Mutating a nanobody against Cas2

The target is the CRISPR-associated endoribonuclease Cas2 from Thermovibrio ammonificans. The site combines one face of a helix, the strand beside it and the loop joining them.

Target sequence: MMYLITYDISNDKTRTKVADILEKFGKRVQFSCFEVECTEKELSELFKRIDKLINKQTDHVIAYPLTKNSLKGETAICGKREEKTPPM

Starting binder, a 123-residue nanobody: QVQLQESGGGLVQAGGSLRLSCTTSGLTSVPNTLSWFRQAPGEEREFVGAINALIGSTDYADSVKGRFTISRDNAKNTFYLQMNSLKTEDTAVYYCAAREGLVLGRGPEPDYWGQGTQVTVSS

Predicted complex (target, then binder):
Amino acid sequence: MMYLITYDISNDKTRTKVADILEKFGKRVQFSCFEVECTEKELSELFKRIDKLINKQTDHVIAYPLTKNSLKGETAICGKREEKTPPM
Amino acid sequence: QVQLQESGGGLVQAGGSLRLSCTTSGLTSVPNTLSWFRQAPGEEREFVGAINALIGSTDYADSVKGRFTISRDNAKNTFYLQMNSLKTEDTAVYYCAAREGLVLGRGPEPDYWGQGTQVTVSS
Repeated sequence: MMYLITYDISNDKTRTKVADILEKFGKRVQFSCFEVECTEKELSELFKRIDKLINKQTDHVIAYPLTKNSLKGETAICGKREEKTPPM
Repeated sequence: QVQLQESGGGLVQAGGSLRLSCTTSGLTSVPNTLSWFRQAPGEEREFVGAINALIGSTDYADSVKGRFTISRDNAKNTFYLQMNSLKTEDTAVYYCAAREGLVLGRGPEPDYWGQGTQVTVSS
């Protein structure tokens, strides 16, 4: 399953750690947005790692399941696609 | 297509307990965060708590921590809000709510809402 993973994380160190994790699993497509192809079990393990890092009161991370039709319309979902870059 | 329906509301004395249920249908195959909100008369709707169904983690508002517990049944189509040590200030209409996608944190406003169930706590 392809997922679009977006995040809004206030602390710079935490944001960098989350971006580093996501870089190992998928492709950055925007400053705080990744495409990740994984199973639901792999998504669970990824989210457990991220959950330990974030402050749930100030931060959020969202994974959206994507279909083939959603991928064709990706500019409407998350904006312009980027190659892998350092975390913002 | 997504439907959420609350049940279990009613009248209870302060210090008592109630368990609310939320039956879900039409959700995607990806487990969703299920949230509980409440709204007292003349007030804005406030966050009560949430469960992330994929990882089983929970998050609660400070006003209910230690008194309220969110859980899910084994069939994955029913979620519960166990409310203990109820106070008169817990009187409100309680809503379950969901959104597309899997959420960590108190992110954006939910996409889907139930009709609400009244909880009244008398002194």

All structures and outcomes here are computed predictions, assessed at the interface, and none is measured. Residues are numbered sequentially along each chain, without an antibody scheme.

At the start, the binder's Leu54 and Ile55 in CDR2 lie against the helix. CDR3 runs along the strand, where binder Leu102 and Leu104 form backbone hydrogen bonds with target Ala63 and Val61. Each mutant is made from the current lead, initially this design.

The first mutation is p.Leu102Tyr. Besides pairing with the strand, the leucine rests on target Phe47. For this mutant, the predicted affinity improves, and it becomes the current lead. The tyrosine keeps both interactions, reaches target Leu43 and hydrogen-bonds to target Glu40. Its ring probably covers more of the hydrophobic helix face while placing a hydroxyl at the acidic rim. Elsewhere, binder Asp62 gains a hydrogen bond to target Gln57.

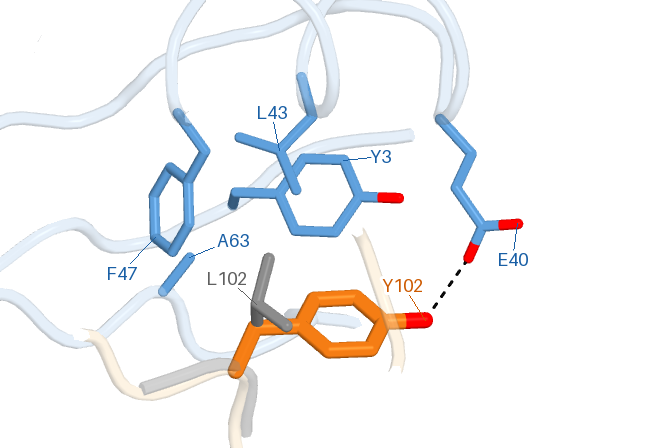
The p.Leu102Tyr mutation, with the old side chain in gray, the new one in orange, and target Tyr3, Glu40, Leu43, Phe47 and Ala63 in blue. The close-ups each come from a single predicted structure, whose polar contacts are dashed; only those that persist from model to model count as bonds in the text.

Next, p.Arg106Ser replaces a CDR3 arginine that lies against target Gln57 and makes backbone hydrogen bonds with target Lys56 and Asp59. The mutation weakens predicted binding. Serine retains those bonds and adds others to target Gln57, Asp59 and His60, but these apparently do not repay the loss of the long side chain's packing.

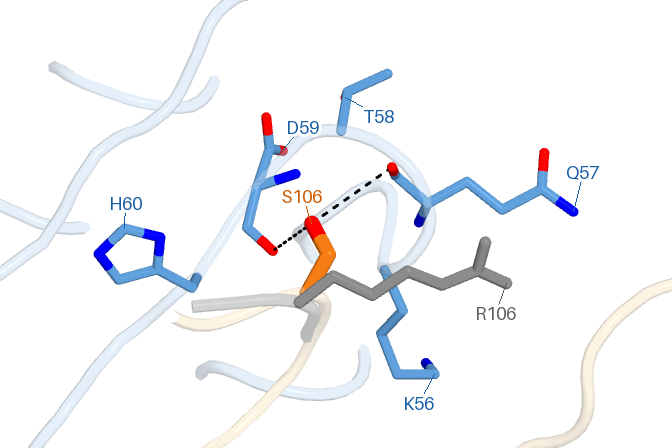
The p.Arg106Ser mutation beside target residues Lys56 through His60.

The mutation p.Asp111Gly removes a CDR3 carboxylate that has no persistent contact with Cas2. The model suggests that this leaves affinity about where it was, and the lead is unchanged. Glycine makes no lasting contact either, as fits a position outside the interface.

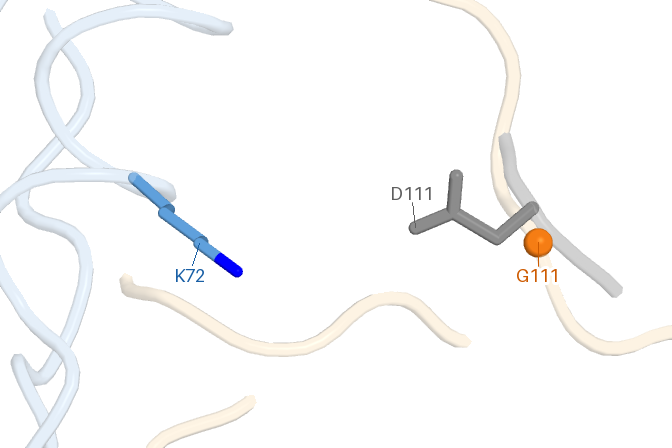
The p.Asp111Gly mutation, shown with target Lys72.

In p.Gly101Pro, the residue replaced is a CDR3 glycine that grazes target Ala63, Tyr64 and Pro65. This makes for a worse predicted binder. Proline does pack against target Ile62 and Tyr64, but its ring may crowd the strand or constrain the backbone just before it pairs with the target. Binder Asp62 also loses its bond to target Gln57.

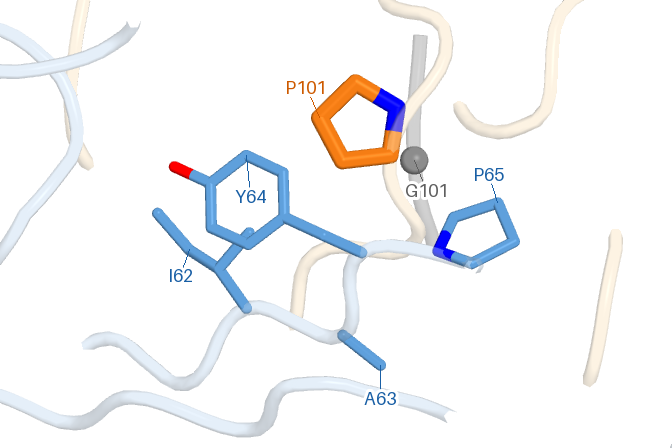
The p.Gly101Pro mutation beside target Ile62, Ala63, Tyr64 and Pro65.

The p.Gly105Phe mutant changes another CDR3 glycine, in light contact with target Ile54, Lys56, Asp59 and His60. It is predicted to be a far weaker binder than the current lead. No reliable pose emerges, so there are no new contacts to read. Probably the loop has no room for a ring here, or needs a backbone shape that glycine adopts easily.

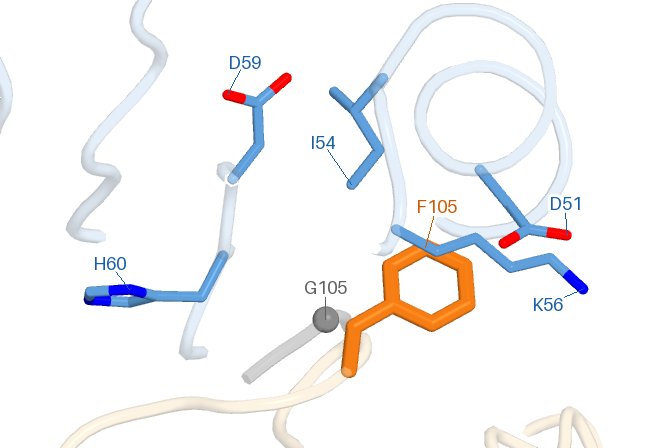
The p.Gly105Phe mutation with target Asp51, Ile54, Lys56, Asp59 and His60.

In CDR2, p.Asn52Pro replaces an asparagine that only brushes target Phe47. The mutant is expected to bind less strongly than the current lead. Proline finds no stable partner on Cas2, and the bond from binder Asp62 to target Gln57 disappears. The cost may be indirect, through the shape of CDR2.

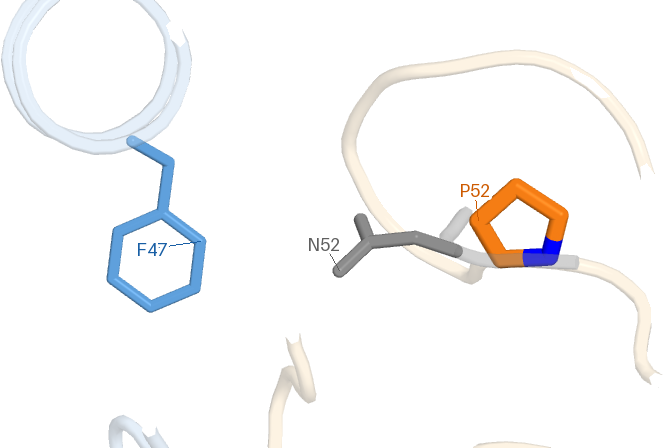
The p.Asn52Pro mutation near target Phe47.

The mutations p.Asn32Lys and p.Gly101Ala come together. The CDR1 asparagine has no settled target contact, while the glycine skims target Ala63, Tyr64 and Pro65. For this double mutant, the computed affinity improves, and both changes are carried forward. The lysine now lies against target Pro65 and the alanine against target Tyr64. Both plausibly extend nonpolar contact along the strand, but their contributions cannot be separated.

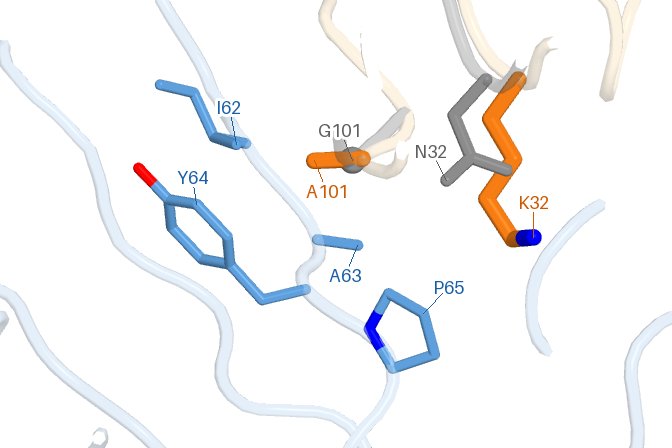
The p.Asn32Lys and p.Gly101Ala mutations beside target Ile62, Ala63, Tyr64 and Pro65.

With p.Ala101Ile, the small side chain resting on target Tyr64 becomes a branched one. This weakens modelled binding. Isoleucine touches both Ile62 and Tyr64 of the target, just as proline did, and neither profits from it. The space beside the strand seems to suit a small residue.

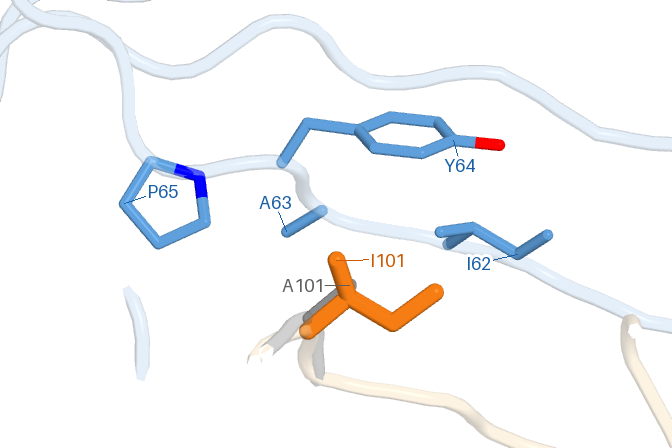
The p.Ala101Ile mutation beside target Ile62, Ala63, Tyr64 and Pro65.

Another mutant pairs p.Leu104Val with p.Gly105Ala. The leucine packs against target Phe47, Ile50 and Asp51 and bonds to the backbone of target Val61, while the glycine lightly meets target Lys56, Asp59 and His60. The model suggests that the pair leaves affinity far lower than before. The binder can no longer be placed with confidence. Valine may be too short to reach the helix, alanine may disturb a tight turn, or both.

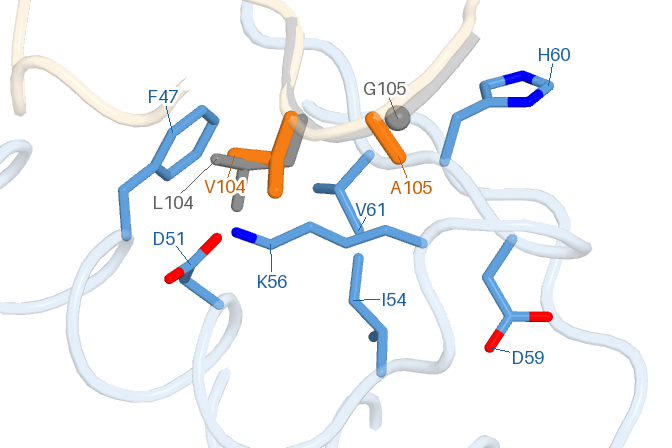
The p.Leu104Val and p.Gly105Ala mutations with target Phe47, Asp51, Ile54, Lys56, Asp59, His60 and Val61.

The mutations p.Leu54Phe and p.Gly107Tyr alter a CDR2 leucine spanning target Glu40, Leu43, Ser44 and Phe47, and a CDR3 glycine grazing target His60 and Ile62. Together they make for a much worse predicted binder. Phenylalanine gains a backbone hydrogen bond to target Ser44 but packs only against Phe47, and the tyrosine finds no lasting contact. A poorer fit on the helix is plausible, though losing the glycine could matter too.

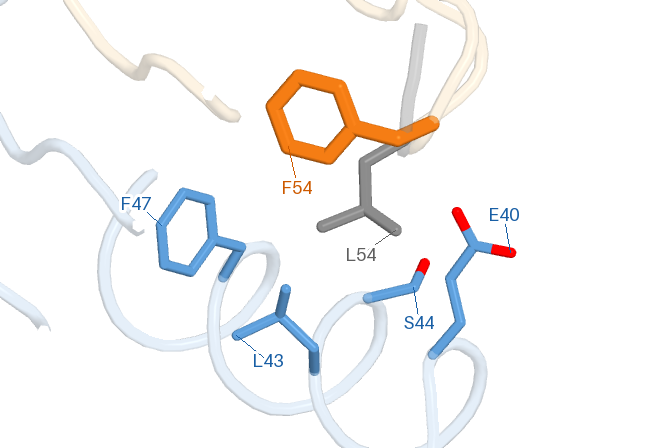
The p.Leu54Phe mutation against target Glu40, Leu43, Ser44 and Phe47.

Also built from the current lead is p.Tyr102Met with p.Arg106Gln. The tyrosine bonds to target Glu40 and covers Leu43 and Phe47, whereas the arginine now only skims target Lys56, Gln57, Asp59 and His60. This mutant is predicted to be much the weaker binder. Methionine preserves the hydrophobic contacts and strand pairing but loses the Glu40 bond, and glutamine remains as loosely engaged as arginine. The missing hydroxyl is a likely contributor, although neither change is isolated.

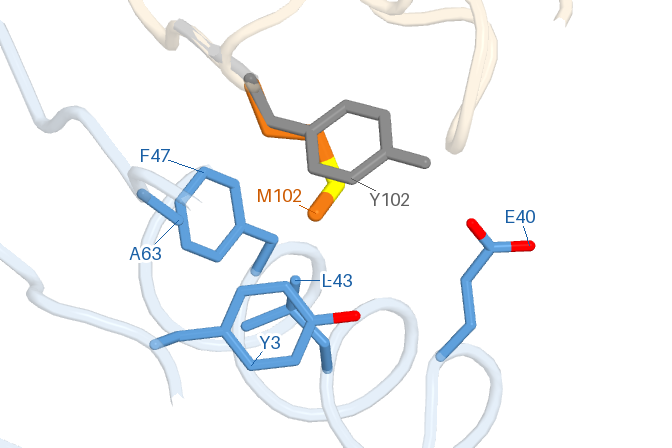
The p.Tyr102Met mutation with target Tyr3, Glu40, Leu43, Phe47 and Ala63.

The mutation p.Thr58Ile changes a CDR2 threonine in marginal contact with target Lys56. The mutant is computed to bind less strongly than the current lead. Isoleucine makes no steady contact, and neighbouring binder Ser57 loses a hydrogen bond to target Asp51, so the threonine may help position that serine.

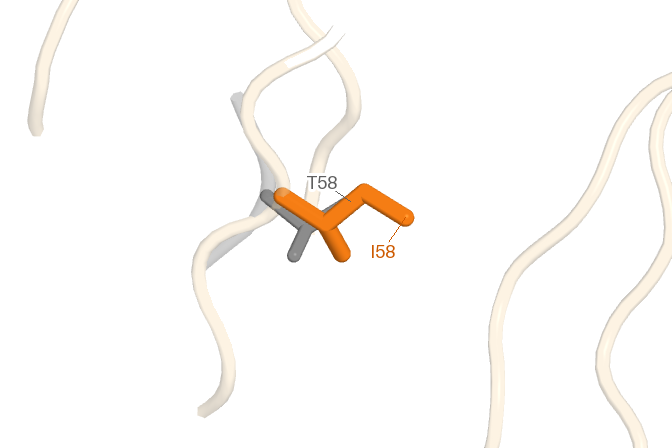
The p.Thr58Ile mutation, with no target residue near enough to draw.

In p.Pro108Gly, CDR3 gives up a proline that sits against target Ile62. For this mutant, the predicted affinity improves, and it becomes the current lead. Glycine has no persistent target contact, so the contacts do not explain the gain. A freer backbone might let the rest of CDR3 settle more comfortably.

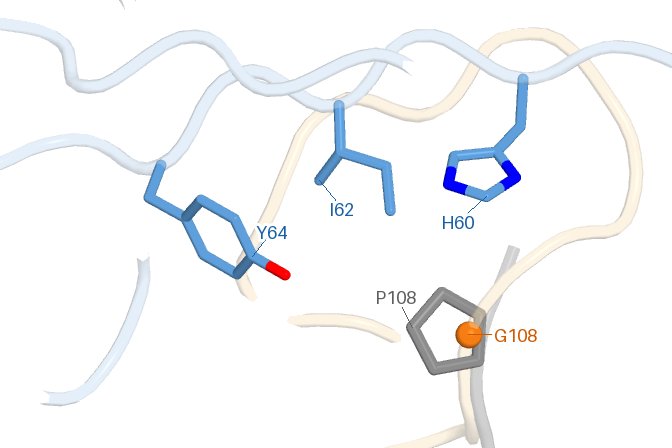
The p.Pro108Gly mutation near target His60, Ile62 and Tyr64.

The mutation p.Pro31Ile replaces a CDR1 proline with no regular partner on Cas2. It has essentially no effect on predicted binding and is not kept. Isoleucine likewise fails to engage the target, which suggests that this position contributes little.

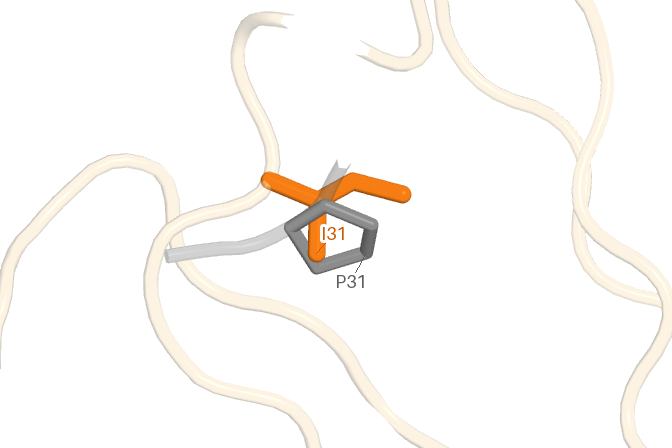
The p.Pro31Ile mutation, with no target residue close enough to show.

Next, p.Ala101Ser is combined with p.Tyr102Ser. The alanine rests on target Tyr64, and the tyrosine engages target Glu40, Leu43, Phe47 and Ala63. The model suggests that these changes leave affinity much lower. Binder Ser101 hardly meets the strand, while Ser102 keeps Phe47 and the backbone pairing but loses Glu40 and Leu43. Binder Lys32 trades target Pro65 for a salt bridge with Glu40, and binder Arg99 bonds to target Tyr64. These polar gains apparently cannot replace what the two side chains provided.

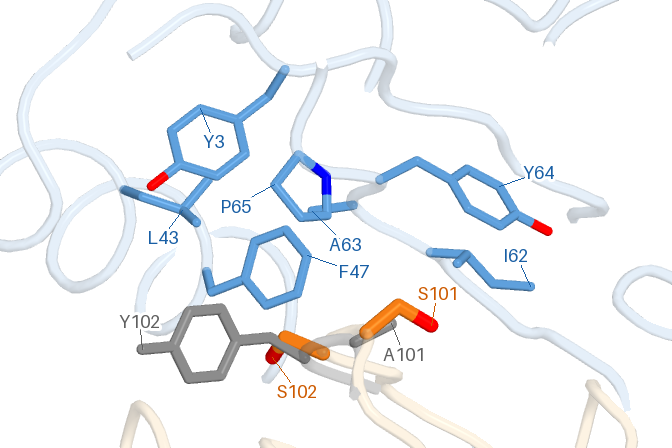
The p.Ala101Ser and p.Tyr102Ser mutations with target Tyr3, Leu43, Phe47 and Ile62 through Pro65.

Back in CDR2, p.Ile55Phe replaces an isoleucine lying across target Ser44, Phe47, Lys48 and Asp51. It makes for a worse binder in the prediction. The ring keeps these contacts except Ser44, and binder Tyr102 comes off target Phe47. The added bulk may shift how both loops sit on the helix.

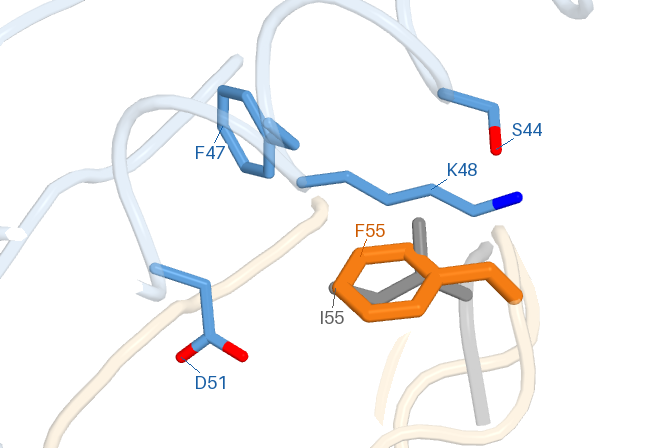
The p.Ile55Phe mutation against target Ser44, Phe47, Lys48 and Asp51.

The p.Ile55Glu mutant puts a charge in place of that same helix-bound isoleucine. Compared with the current lead, it is the weaker predicted binder. Glutamate hydrogen-bonds to target Ser44 and forms a salt bridge with target Lys48, but gives up Phe47 and Asp51. Binder Ser57 also loses its bonds to target Asp51 and Lys56. Despite the polar neighbours, well-fitted nonpolar packing seems worth more here than a charge pair.

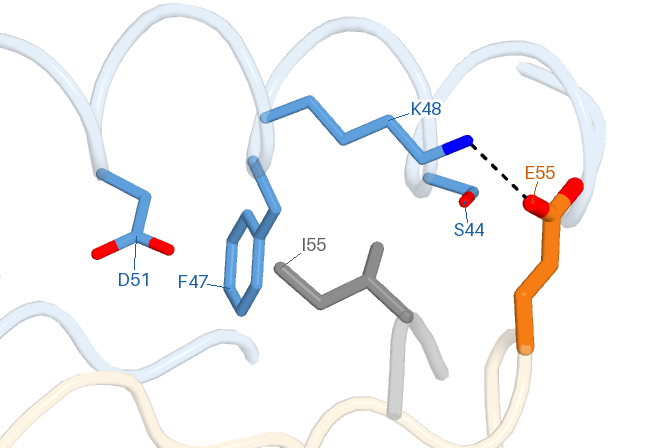
The p.Ile55Glu mutation against target Ser44, Phe47, Lys48 and Asp51.

The mutation p.Val103Trp enlarges a CDR3 valine that packs against target Ile62. The mutant is expected to bind far less strongly than the current lead. Tryptophan keeps Ile62 and reaches target His60, but binder Ser57 and Asp62 lose their hydrogen bonds to the target. Accommodating the indole may push the binder out of position elsewhere.

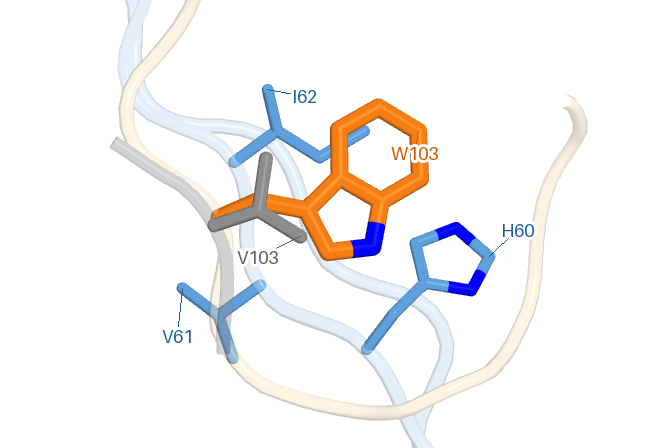
The p.Val103Trp mutation beside target His60, Val61 and Ile62.

In p.Leu54Tyr, a ring replaces the leucine that spans target Glu40, Leu43, Ser44 and Phe47. For this mutant, the predicted affinity declines sharply. Tyrosine merely brushes Ser44, and binder Ile55 also loses Phe47. As with phenylalanine earlier, most of the leucine's packing disappears, suggesting that a flat aromatic side chain fits this part of the helix poorly.

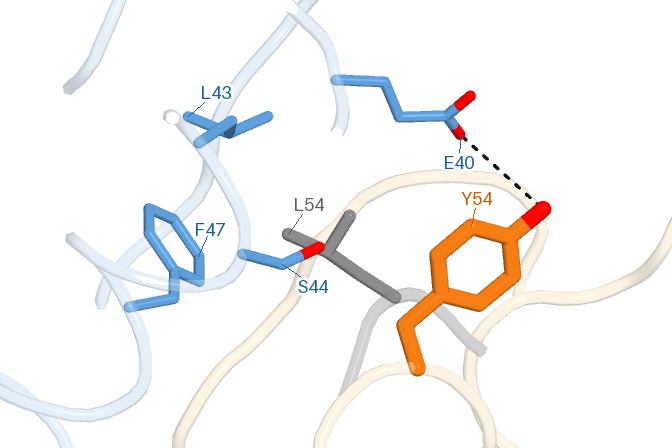
The p.Leu54Tyr mutation against target Glu40, Leu43, Ser44 and Phe47.

The best design carries p.Asn32Lys, p.Gly101Ala, p.Leu102Tyr and p.Pro108Gly. It is predicted to bind far better than the starting nanobody, and its interface is modelled with confidence.

Final sequence: QVQLQESGGGLVQAGGSLRLSCTTSGLTSVPKTLSWFRQAPGEEREFVGAINALIGSTDYADSVKGRFTISRDNAKNTFYLQMNSLKTEDTAVYYCAAREAYVLGRGGEPDYWGQGTQVTVSS

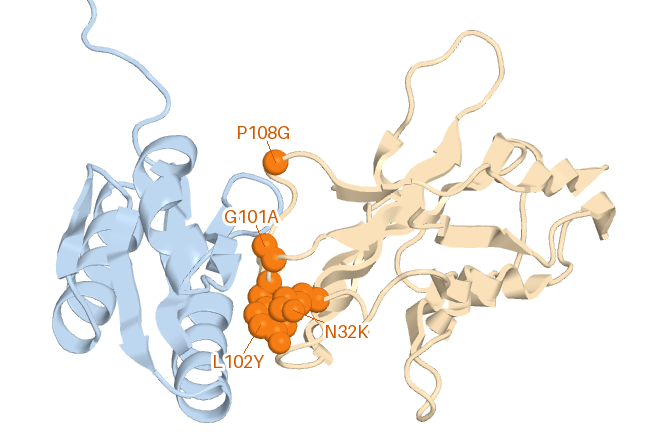
The whole final complex, with the target in pale blue, the binder in pale orange and the side chains that differ from the start as orange spheres.

The predictions favor a binder whose CDR3 backbone pairs with target Val61 and Ala63 while side chains from CDR2 and CDR3 surround target Phe47. On the binder, position 102 does best with tyrosine, which combines hydrophobic cover with a hydrogen bond to target Glu40. Positions 54, 55 and 103 prefer aliphatic residues, namely leucine, isoleucine and valine. Binder Leu104 bridges helix and strand and looks worth keeping, though it is never changed alone.

Around that core, the predictions favor binder Ala101 and Lys32 as a pair, glycine at 105 and 108, and retention of Asn52, Thr58 and Arg106. They disfavor aromatics at 54, 55, 103 and 105, glutamate at 55, and proline or isoleucine at 101. Several poorer mutants gain a local contact while losing the hydrogen bonds made by binder Ser57 or Asp62, so any new contact needs weighing against what it displaces.